Tuning a minibinder against ribosomal protein uS4

The target is the bacterial small ribosomal subunit protein uS4: MYGLLEKQFRGYFEKADQKKGITGTNLLLYLERRLDNMIYRLGFANSRNEARQLIRHNHFSVNGKKVNIPSYLVNVGDVIEIAEASRGNNKIVEAMETVARRGIPQWLELEQENFRGKVKMFPAREELTMPIQEQLVVELYSK

The starting binder has 93 residues: QDLAELEAALRAAVDADDEDAFIDALQEQMDDTYDDIDELQAQLREAAKAGDKKGAKETLKKLRIRIKKLKNQLKIAERLLKEMHELRRRRHQ

Co-folded model of the target and the binder:
Amino acid sequence: MYGLLEKQFRGYFEKADQKKGITGTNLLLYLERRLDNMIYRLGFANSRNEARQLIRHNHFSVNGKKVNIPSYLVNVGDVIEIAEASRGNNKIVEAMETVARRGIPQWLELEQENFRGKVKMFPAREELTMPIQEQLVVELYSK
Amino acid sequence: QDLAELEAALRAAVDADDEDAFIDALQEQMDDTYDDIDELQAQLREAAKAGDKKGAKETLKKLRIRIKKLKNQLKIAERLLKEMHELRRRRHQ
């Protein structure tokens, strides 16, 4: 997995950004890759701020290892899980009950019954800078 | 939060050559904007399901304002990030 997939992934997003550190073109992807954002996107927290607090209290693991750093950068293929002892946590349960209202982005996979999510791919820049579902509005007005 | 406050915080991080402070300041302000966008998108989906054209139109106006704010935040951040990297390059010469 690390060999081919990681190389393709790095090549896809980092060809313009060959230096370590943050670049202008990687800035959006860097922010999206943070664990606190992923916990929020997967529906395990109702806000990114709440996600940071839950992460710092060791409620989650990445690839089987607990991670309590909100700025931890996930990679394609990473599996994010709610710790077994935390699956009854009121804030997490409440978030999971309401995630259907927001929906899950296409680049993530949620296995809610198994209390885990997976990073399928990274989103394109325009998916992050133009998040309007205008097609729904157009269809509504054209009916 | 005000775009001027964001720029001041990011510029302070640039002056201190502190990339972590830069990212933290940016994320703090963008989190609020993204949270607003996510809520407005949910409201838009609800209005569309209900056939509420008036509600959808009002929600879309609010959503466009927040997306413009997000784009302005990113424009400021990208400009100042380039300045930070240029200052780092000059220090290595």
């Amino acid at each position: 997995m690390y060999g081919l997939l990681e190389k393709q992934f790095r090549g896809y997003f980092e060809k313009a950004d060959q230096k370590k550190g943050i670049t202008g073109t990687n800035l959006l992807l860097y922010l999206e890759r943070r664990l606190d954002n992923m916990i929020y996107r997967l529906g395990f927290a109702n806000s990114r701020n709440e996600a940071r607090q839950l992460i710092r209290h060791n409620h989650f693991s990445v690839n089987g290892k607990k991670v309590n750093i909100p700025s931890y950068l996930v990679n394609v293929g990473d599996v994010i899980e709610i710790a077994e002892a935390s699956r009854g946590n009121n804030k997490i349960v409440e978030a999971m009950e309401t995630v259907a209202r927001r929906g899950i982005p296409q680049w993530l996979e949620l296995e809610q019954e198994n209390f885990r999510g997976k990073v399928k791919m990274f989103p394109a820049r325009e998916e992050l800078t133009m998040p309007i579902q205008e097609q729904l509005v157009v269809e509504l007005y054209s009916k | 939060q005000d775009l001027a406050e964001l720029e001041a915080a990011l510029r302070a991080a640039v002056d201190a050559d502190d990339e972590d402070a830069f990212i933290d300041a940016l994320q703090e302000q963008m989190d609020d904007t993204y949270d607003d966008i996510d809520e407005l998108q949910a409201q838009l989906r609800e209005a569309a399901k209900a056939g509420d054209k008036k509600g959808a139109k009002e929600t879309l106006k609010k959503l466009r304002i927040r997306i413009k704010k997000l784009k302005n935040q990113l424009k400021i951040a990208e400009r100042l990030l380039k300045e930070m990297h240029e200052l780092r390059r000059r220090r290595h010469q």

The site on uS4 combines a basic region (R34, R41, R48, R52, R101 and R102) with two hydrophobic patches, one around L27, L28 and L31, the other around P131, I132, V137 and L140. The binder's second helix faces the arginines with a row of acidic side chains, while its third lies mostly against the hydrophobic patches. All structures and binding changes described here are computational predictions, unconfirmed by experiment.

Each trial alters the running best binder and is compared with it.

Trial 1. What does the charge reversal D38K do? Binder D38 forms a salt bridge with target R41 and both touches and hydrogen-bonds to target Y40. Result: predicted binding is weaker. The variant cannot be placed reliably, so its contacts are unknown, but a lysine would probably be repelled by the nearby arginines.

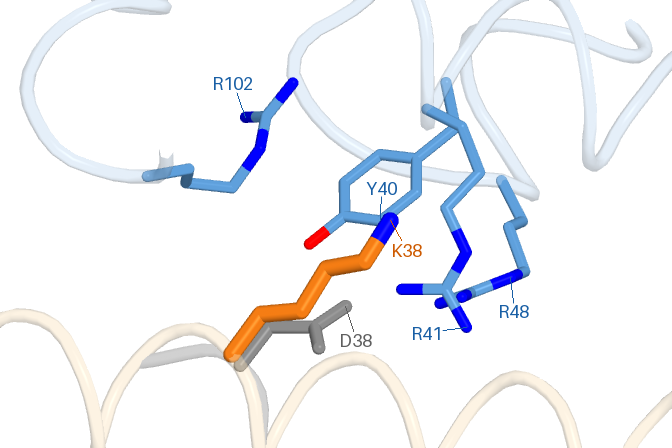
D38K laid onto the earlier pose, with the old side chain gray, the new one orange, and target Y40, R41, R48 and R102 blue. Throughout, dashed lines are the polar contacts of just the one model drawn; the text counts only contacts that most of the models share.

Trial 2. Does length matter in E39D? Binder E39 pairs with target R101, and aspartate offers the same charge with one carbon less. Result: predicted affinity is lower. D39 finds no stable partner, and other contacts go too, including the salt bridge from binder D35 to target R48. The shorter acid probably cannot reach R101.

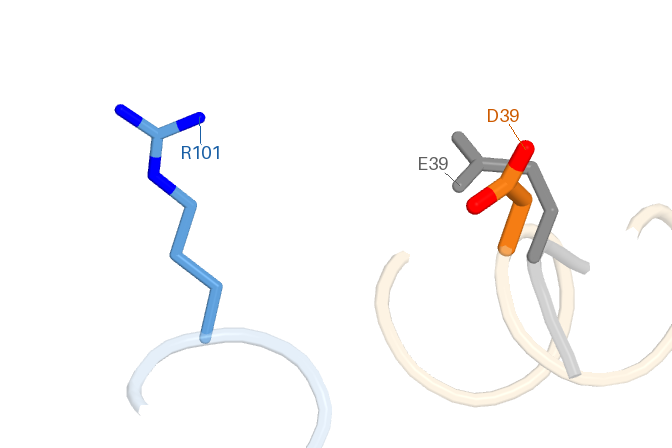
E39D beside target R101.

Trial 3. How does the larger pair K57R/H85W fare? Binder K57 only grazes target Y141, as binder H85 does target T23. Result: the variant is predicted to bind worse. R57 hydrogen-bonds to target Y141 and W85 rests on target F13, but the second helix gives up contacts with target L27, D36 and Y40. Those losses may outweigh the gains, though this trial cannot separate the two changes.

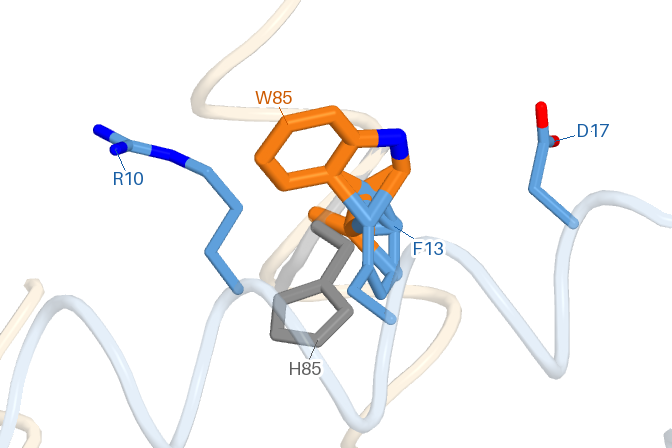
H85W near target R10, F13 and D17, with the old binder laid onto the new pose.

Trial 4. What about E78D, on the third helix? Binder E78 lies against target G24 and makes a salt bridge with target R125. Result: the change is expected to hurt binding. D78 merely brushes target T23 and G24, and binder L63 loses touch with target I132. With the salt bridge gone, reach again seems to matter.

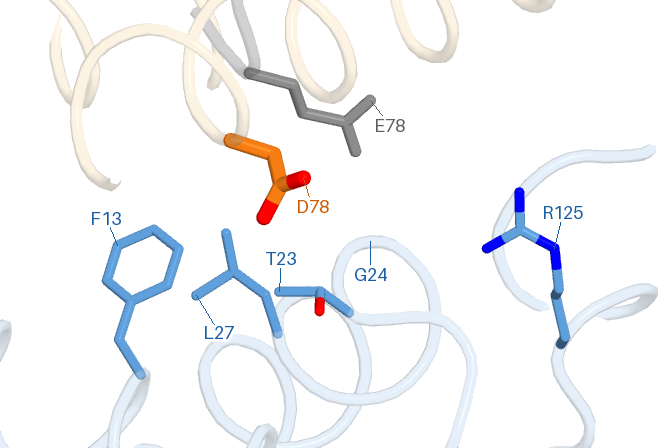
E78D with target T23, G24 and R125.

Trial 5. Does E19N make a difference? It removes the charge from binder E19, which has no lasting contact with the target. Result: predicted affinity is lower, and no reliable pose emerges. The contacts do not explain this, although a less negative binder might be less attracted to a basic site.

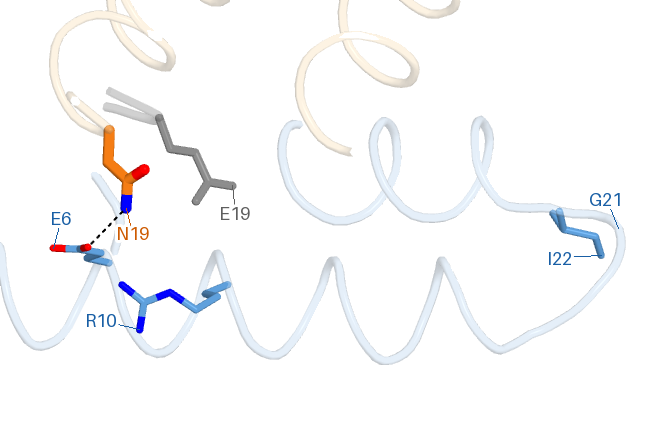
E19N with target E6, R10, G21 and I22.

Trial 6. What happens with A42Q? The small binder residue A42 sits against target R101. Result: the change is predicted to destabilize the complex. There is no trustworthy pose to inspect, but a long polar side chain may fit poorly here. The starting design is still the running best.

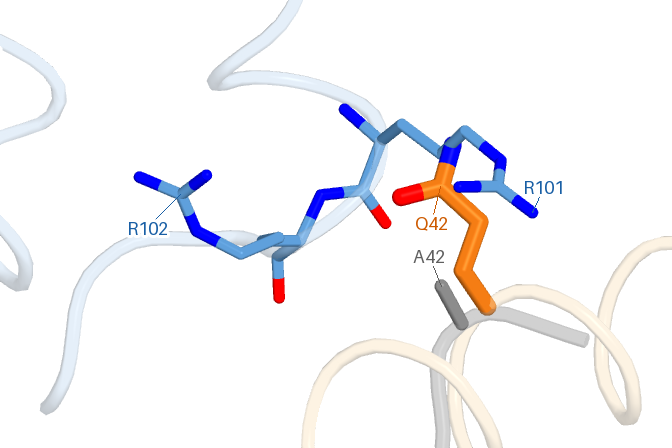
A42Q laid onto the earlier pose, beside target R101 and R102.

Trial 7. How does A48V affect the end of the second helix? Binder A48 scarcely reaches target L140. Result: predicted binding is stronger, and A48V is carried forward. V48 rests against target E139, and binder K57 now meets target L140. The two extra methyl groups plausibly fill space that alanine leaves open.

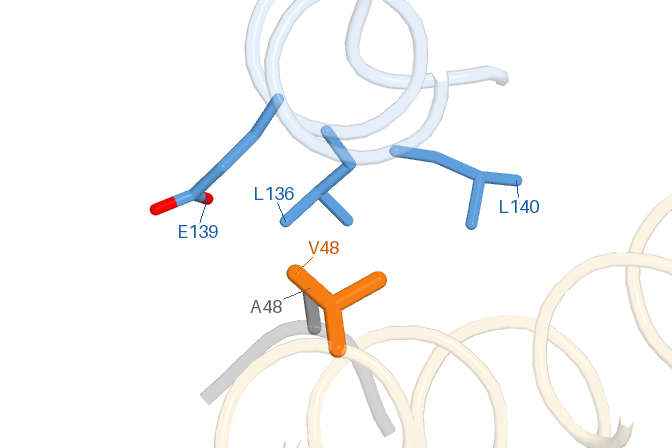
A48V with target L136, E139 and L140.

Trial 8. What comes of moving a charge with E39W/L74E? Binder E39 pairs with target R101, while binder L74 touches target L28 and R125. Result: predicted affinity is far lower. W39 has no stable contact, E74 still touches target L28, and the binder shifts, its Q41 leaving target P131. Losing a salt bridge and pressing a charge against a leucine could both contribute.

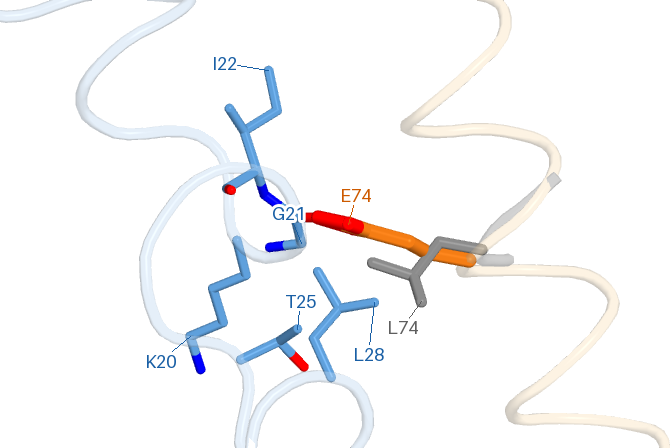
L74E near target I22, T25 and L28, with the old binder laid onto the new pose.

Trial 9. How does the third helix respond to L60V/A77R? Binder L60 nestles against target I132 and V137, and binder A77 just skims target L27. Result: the variant is predicted to bind far worse, with no dependable pose. Valine may leave a gap, or arginine may crowd a hydrophobic patch. Either change could be responsible.

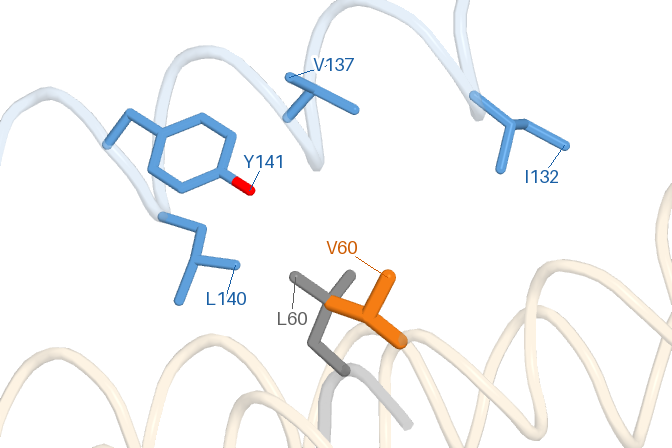
L60V with target I132, V137, L140 and Y141.

Trial 10. What does trimming a side chain with Q27A do? Binder Q27 hydrogen-bonds to target R34 and D36. Result: predicted affinity is higher, so Q27A joins the running best. A27 keeps the contact with target R34, which gains a salt bridge to binder D24, while some other contacts are lost. The smaller residue may give the arginine room to reach a charged partner.

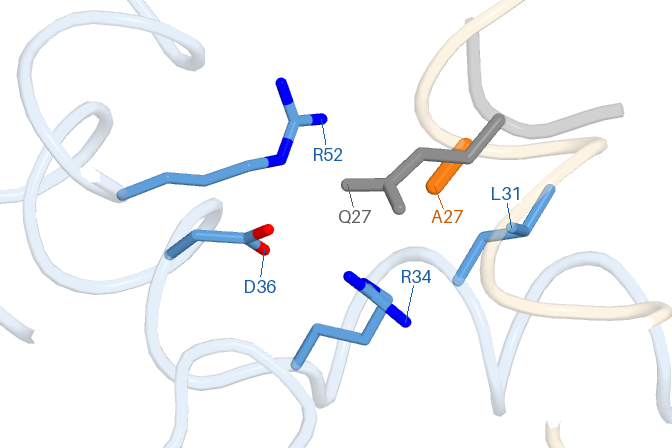
Q27A with target L31, R34, D36 and R52.

Trial 11. Does the aromatic ring of L81F matter? Binder L81 leans on target I22 and T23. Result: predicted binding is about the same, and the running best keeps leucine. F81 touches target L27 instead, apparently exchanging one contact surface for another of similar value.

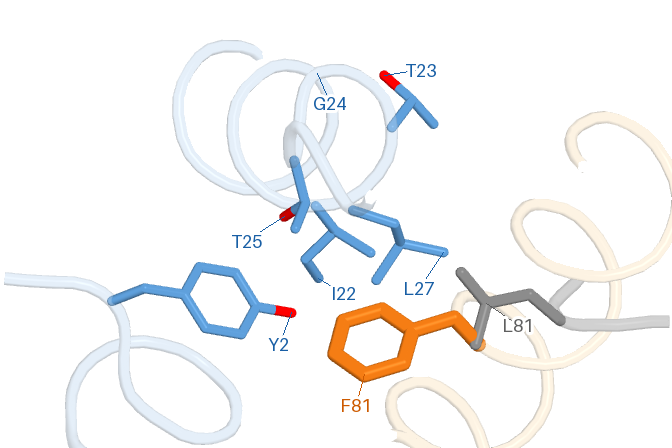
L81F with target I22, T23 and L27.

Trial 12. What about the change of isomer in L26I? Binder L26 sits on target L27 and L31. Result: the change is expected to hurt binding. I26 touches the same residues, so the contacts offer no explanation. Isoleucine branches closer to the backbone, which may suit this helical position less well.

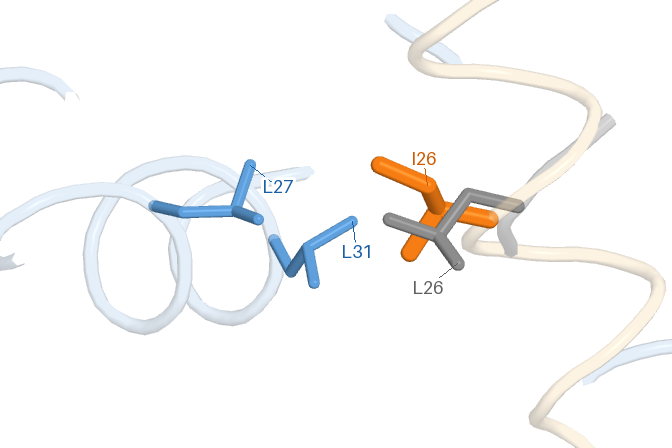
L26I against target L27 and L31.

Trial 13. What happens when glutamine returns in A27Q/N72S? Binder A27 touches target R34, and binder N72 has no regular partner on the target. Result: predicted binding is weaker. Q27 regains its hydrogen bond to target R34, but that arginine's salt bridge with binder D24 disappears. This fits the reading of trial 10, although N72S may contribute.

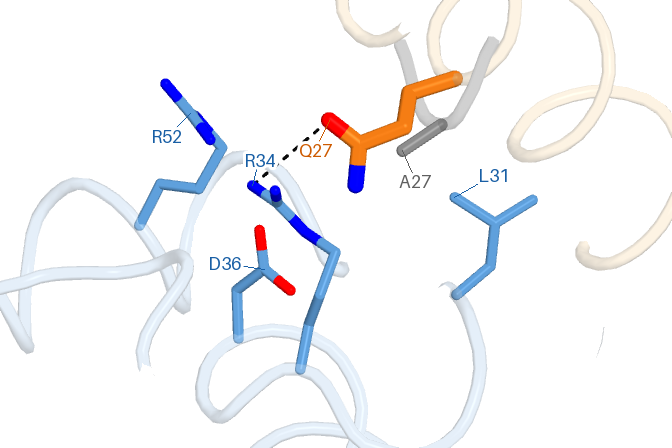
A27Q with target R34, D36 and R52.

Trial 14. How does K53M/L60R play out? Binder K53 contacts target L140, and binder L60 contacts target I132 and V137. Result: predicted affinity is essentially unchanged, and neither change is kept. M53 lies on target L140 and Y141, while R60 still touches target V137 and forms a salt bridge with target E134. The binder moves, losing contacts at target P131 and gaining others around target L28 and L31, so the effects may cancel.

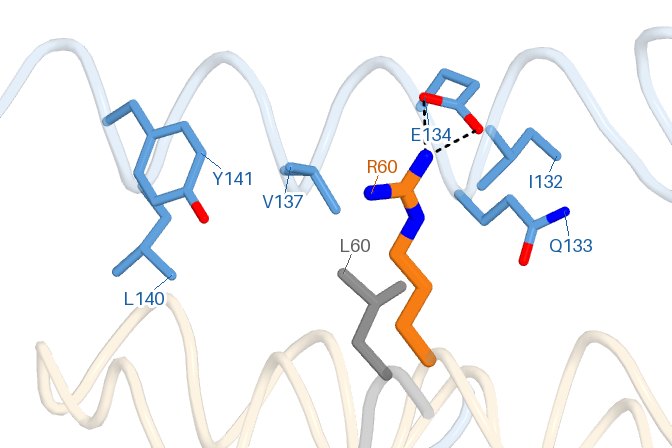
L60R with target I132, E134 and V137.

Trial 15. What does Y34M/A42V do on the second helix? Binder Y34 rests on target R48, and binder A42 on target R101. Result: the pair is predicted to stabilize the complex, and both changes are carried forward. M34 stays against target R48, and V42 touches both target R101 and R102. Compact, nonpolar valine may fit the arginines' carbon stems better than the glutamine of trial 6, but the gain cannot be assigned to either change alone.

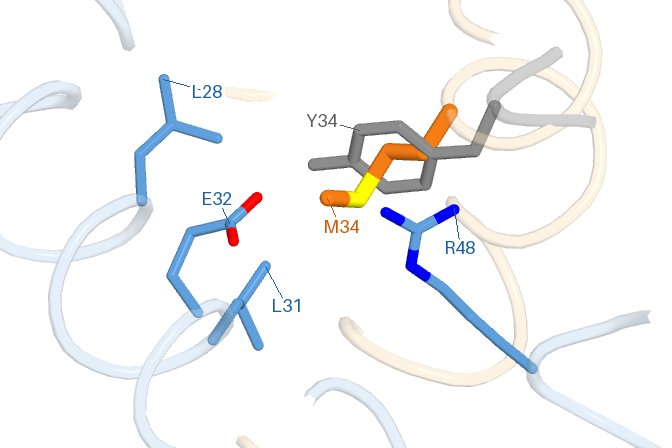
Y34M with target L28, L31, E32 and R48.

Trial 16. What does K57R do by itself? In the running best, binder K57 lies along target L140 and Y141. Result: predicted binding hardly moves, and lysine stays. R57 touches the same pair, suggesting that either long side chain serves. This points toward H85W as the cost in trial 3, though the surrounding binder has changed since then.

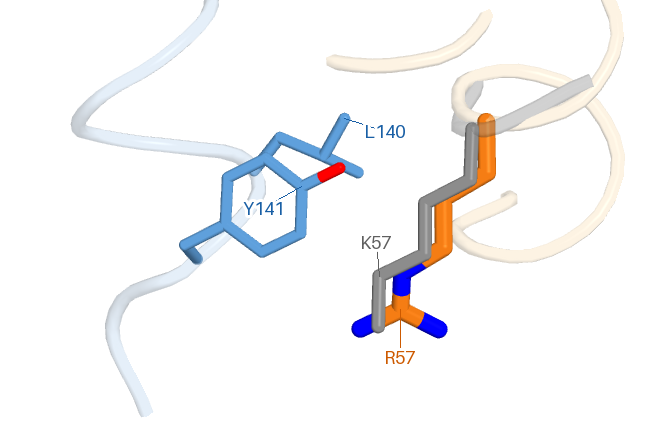
K57R against target L140 and Y141.

Trial 17. What follows from replacing two acids with D38Q/E46F? Binder D38 hydrogen-bonds to target Y40 and makes salt bridges with target R41 and R48, while binder E46 pairs with target R101. Result: predicted affinity is about level, so the running best stands. Q38 hydrogen-bonds to target R41 and touches target Y40 and R102, F46 lies on target R101, and binder R88 pairs with target E6. These contacts may make up for the lost salt bridges.

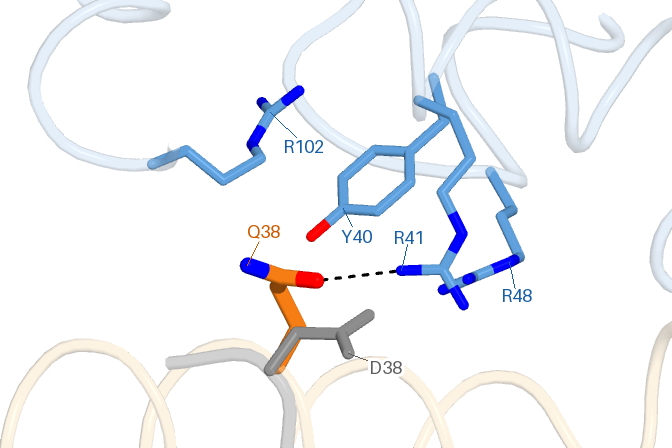
D38Q with target Y40, R41, R48 and R102.

Trial 18. How does D35E/L70Q compare? Binder D35 has a salt bridge to target R48, and binder L70 touches target L28. Result: the variant is predicted to bind better and becomes the running best. E35 keeps the salt bridge, hydrogen-bonds to that arginine's backbone, and fits against target Y40, S47 and R48. Q70 remains on target L28. Glutamate's longer reach is a plausible reason, though neither change is tested alone.

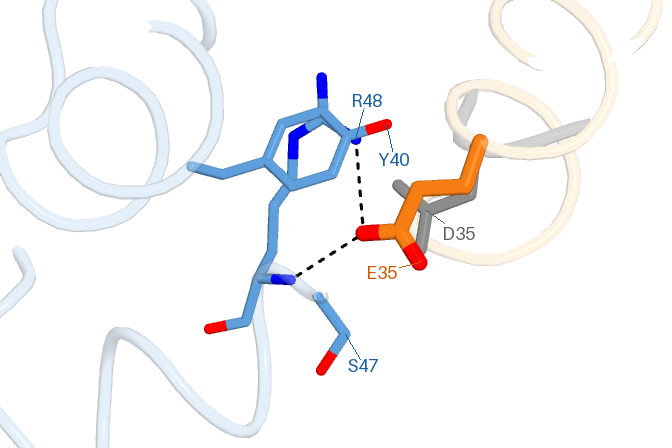
D35E with target Y40, S47 and R48.

The best design overall comes from trial 18. It carries Q27A/Y34M/D35E/A42V/A48V/L70Q, has a confidently modelled interface, and is predicted to bind far better than the start.

Its sequence: QDLAELEAALRAAVDADDEDAFIDALAEQMDDTMEDIDELQVQLREAVKAGDKKGAKETLKKLRIRIKKQKNQLKIAERLLKEMHELRRRRHQ

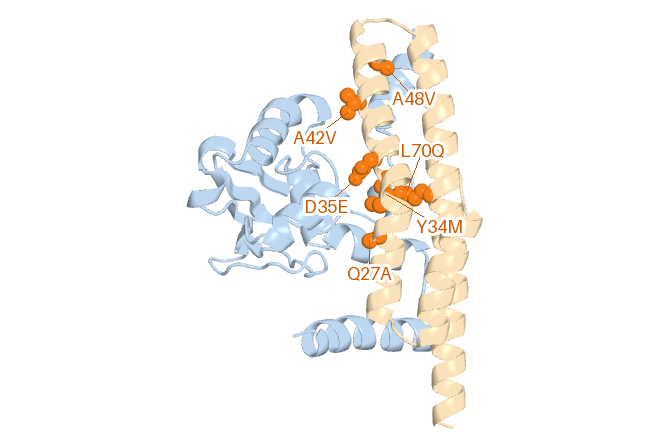
The final complex, with the target pale blue, the binder pale orange, and side chains that differ from the start as orange spheres.

So what does uS4 want from a binder? The predictions favor a helix whose acids reach the target's arginines: binder D24 to target R34, D31 to R52, E35 to R48, D38 to R41 and R48, and E39 and E46 to R101. Glutamate is preferred over aspartate at binder positions 39 and 78, and possibly at 35. Some acids appear replaceable, since glutamine at 38 with phenylalanine at 46 leaves predicted binding similar.

Between the charges, the predictions favor nonpolar binder residues: alanine at 27, valine at 48, and methionine at 34 together with valine at 42. Binder L26 and L74 cover the patch around target L27 and L28, while binder I37, L60, L63 and I67 cover target P131, I132 and V137.

The predictions argue against a positive charge at binder position 38, glutamine at 27 or 42, isoleucine at 26 and asparagine at 19. The largest predicted losses come from E39W/L74E and L60V/A77R, both of which bring a charge next to a target leucine. Charge near a hydrophobic patch may be acceptable when it finds a partner, as binder R60 does with target E134 in the K53M/L60R variant.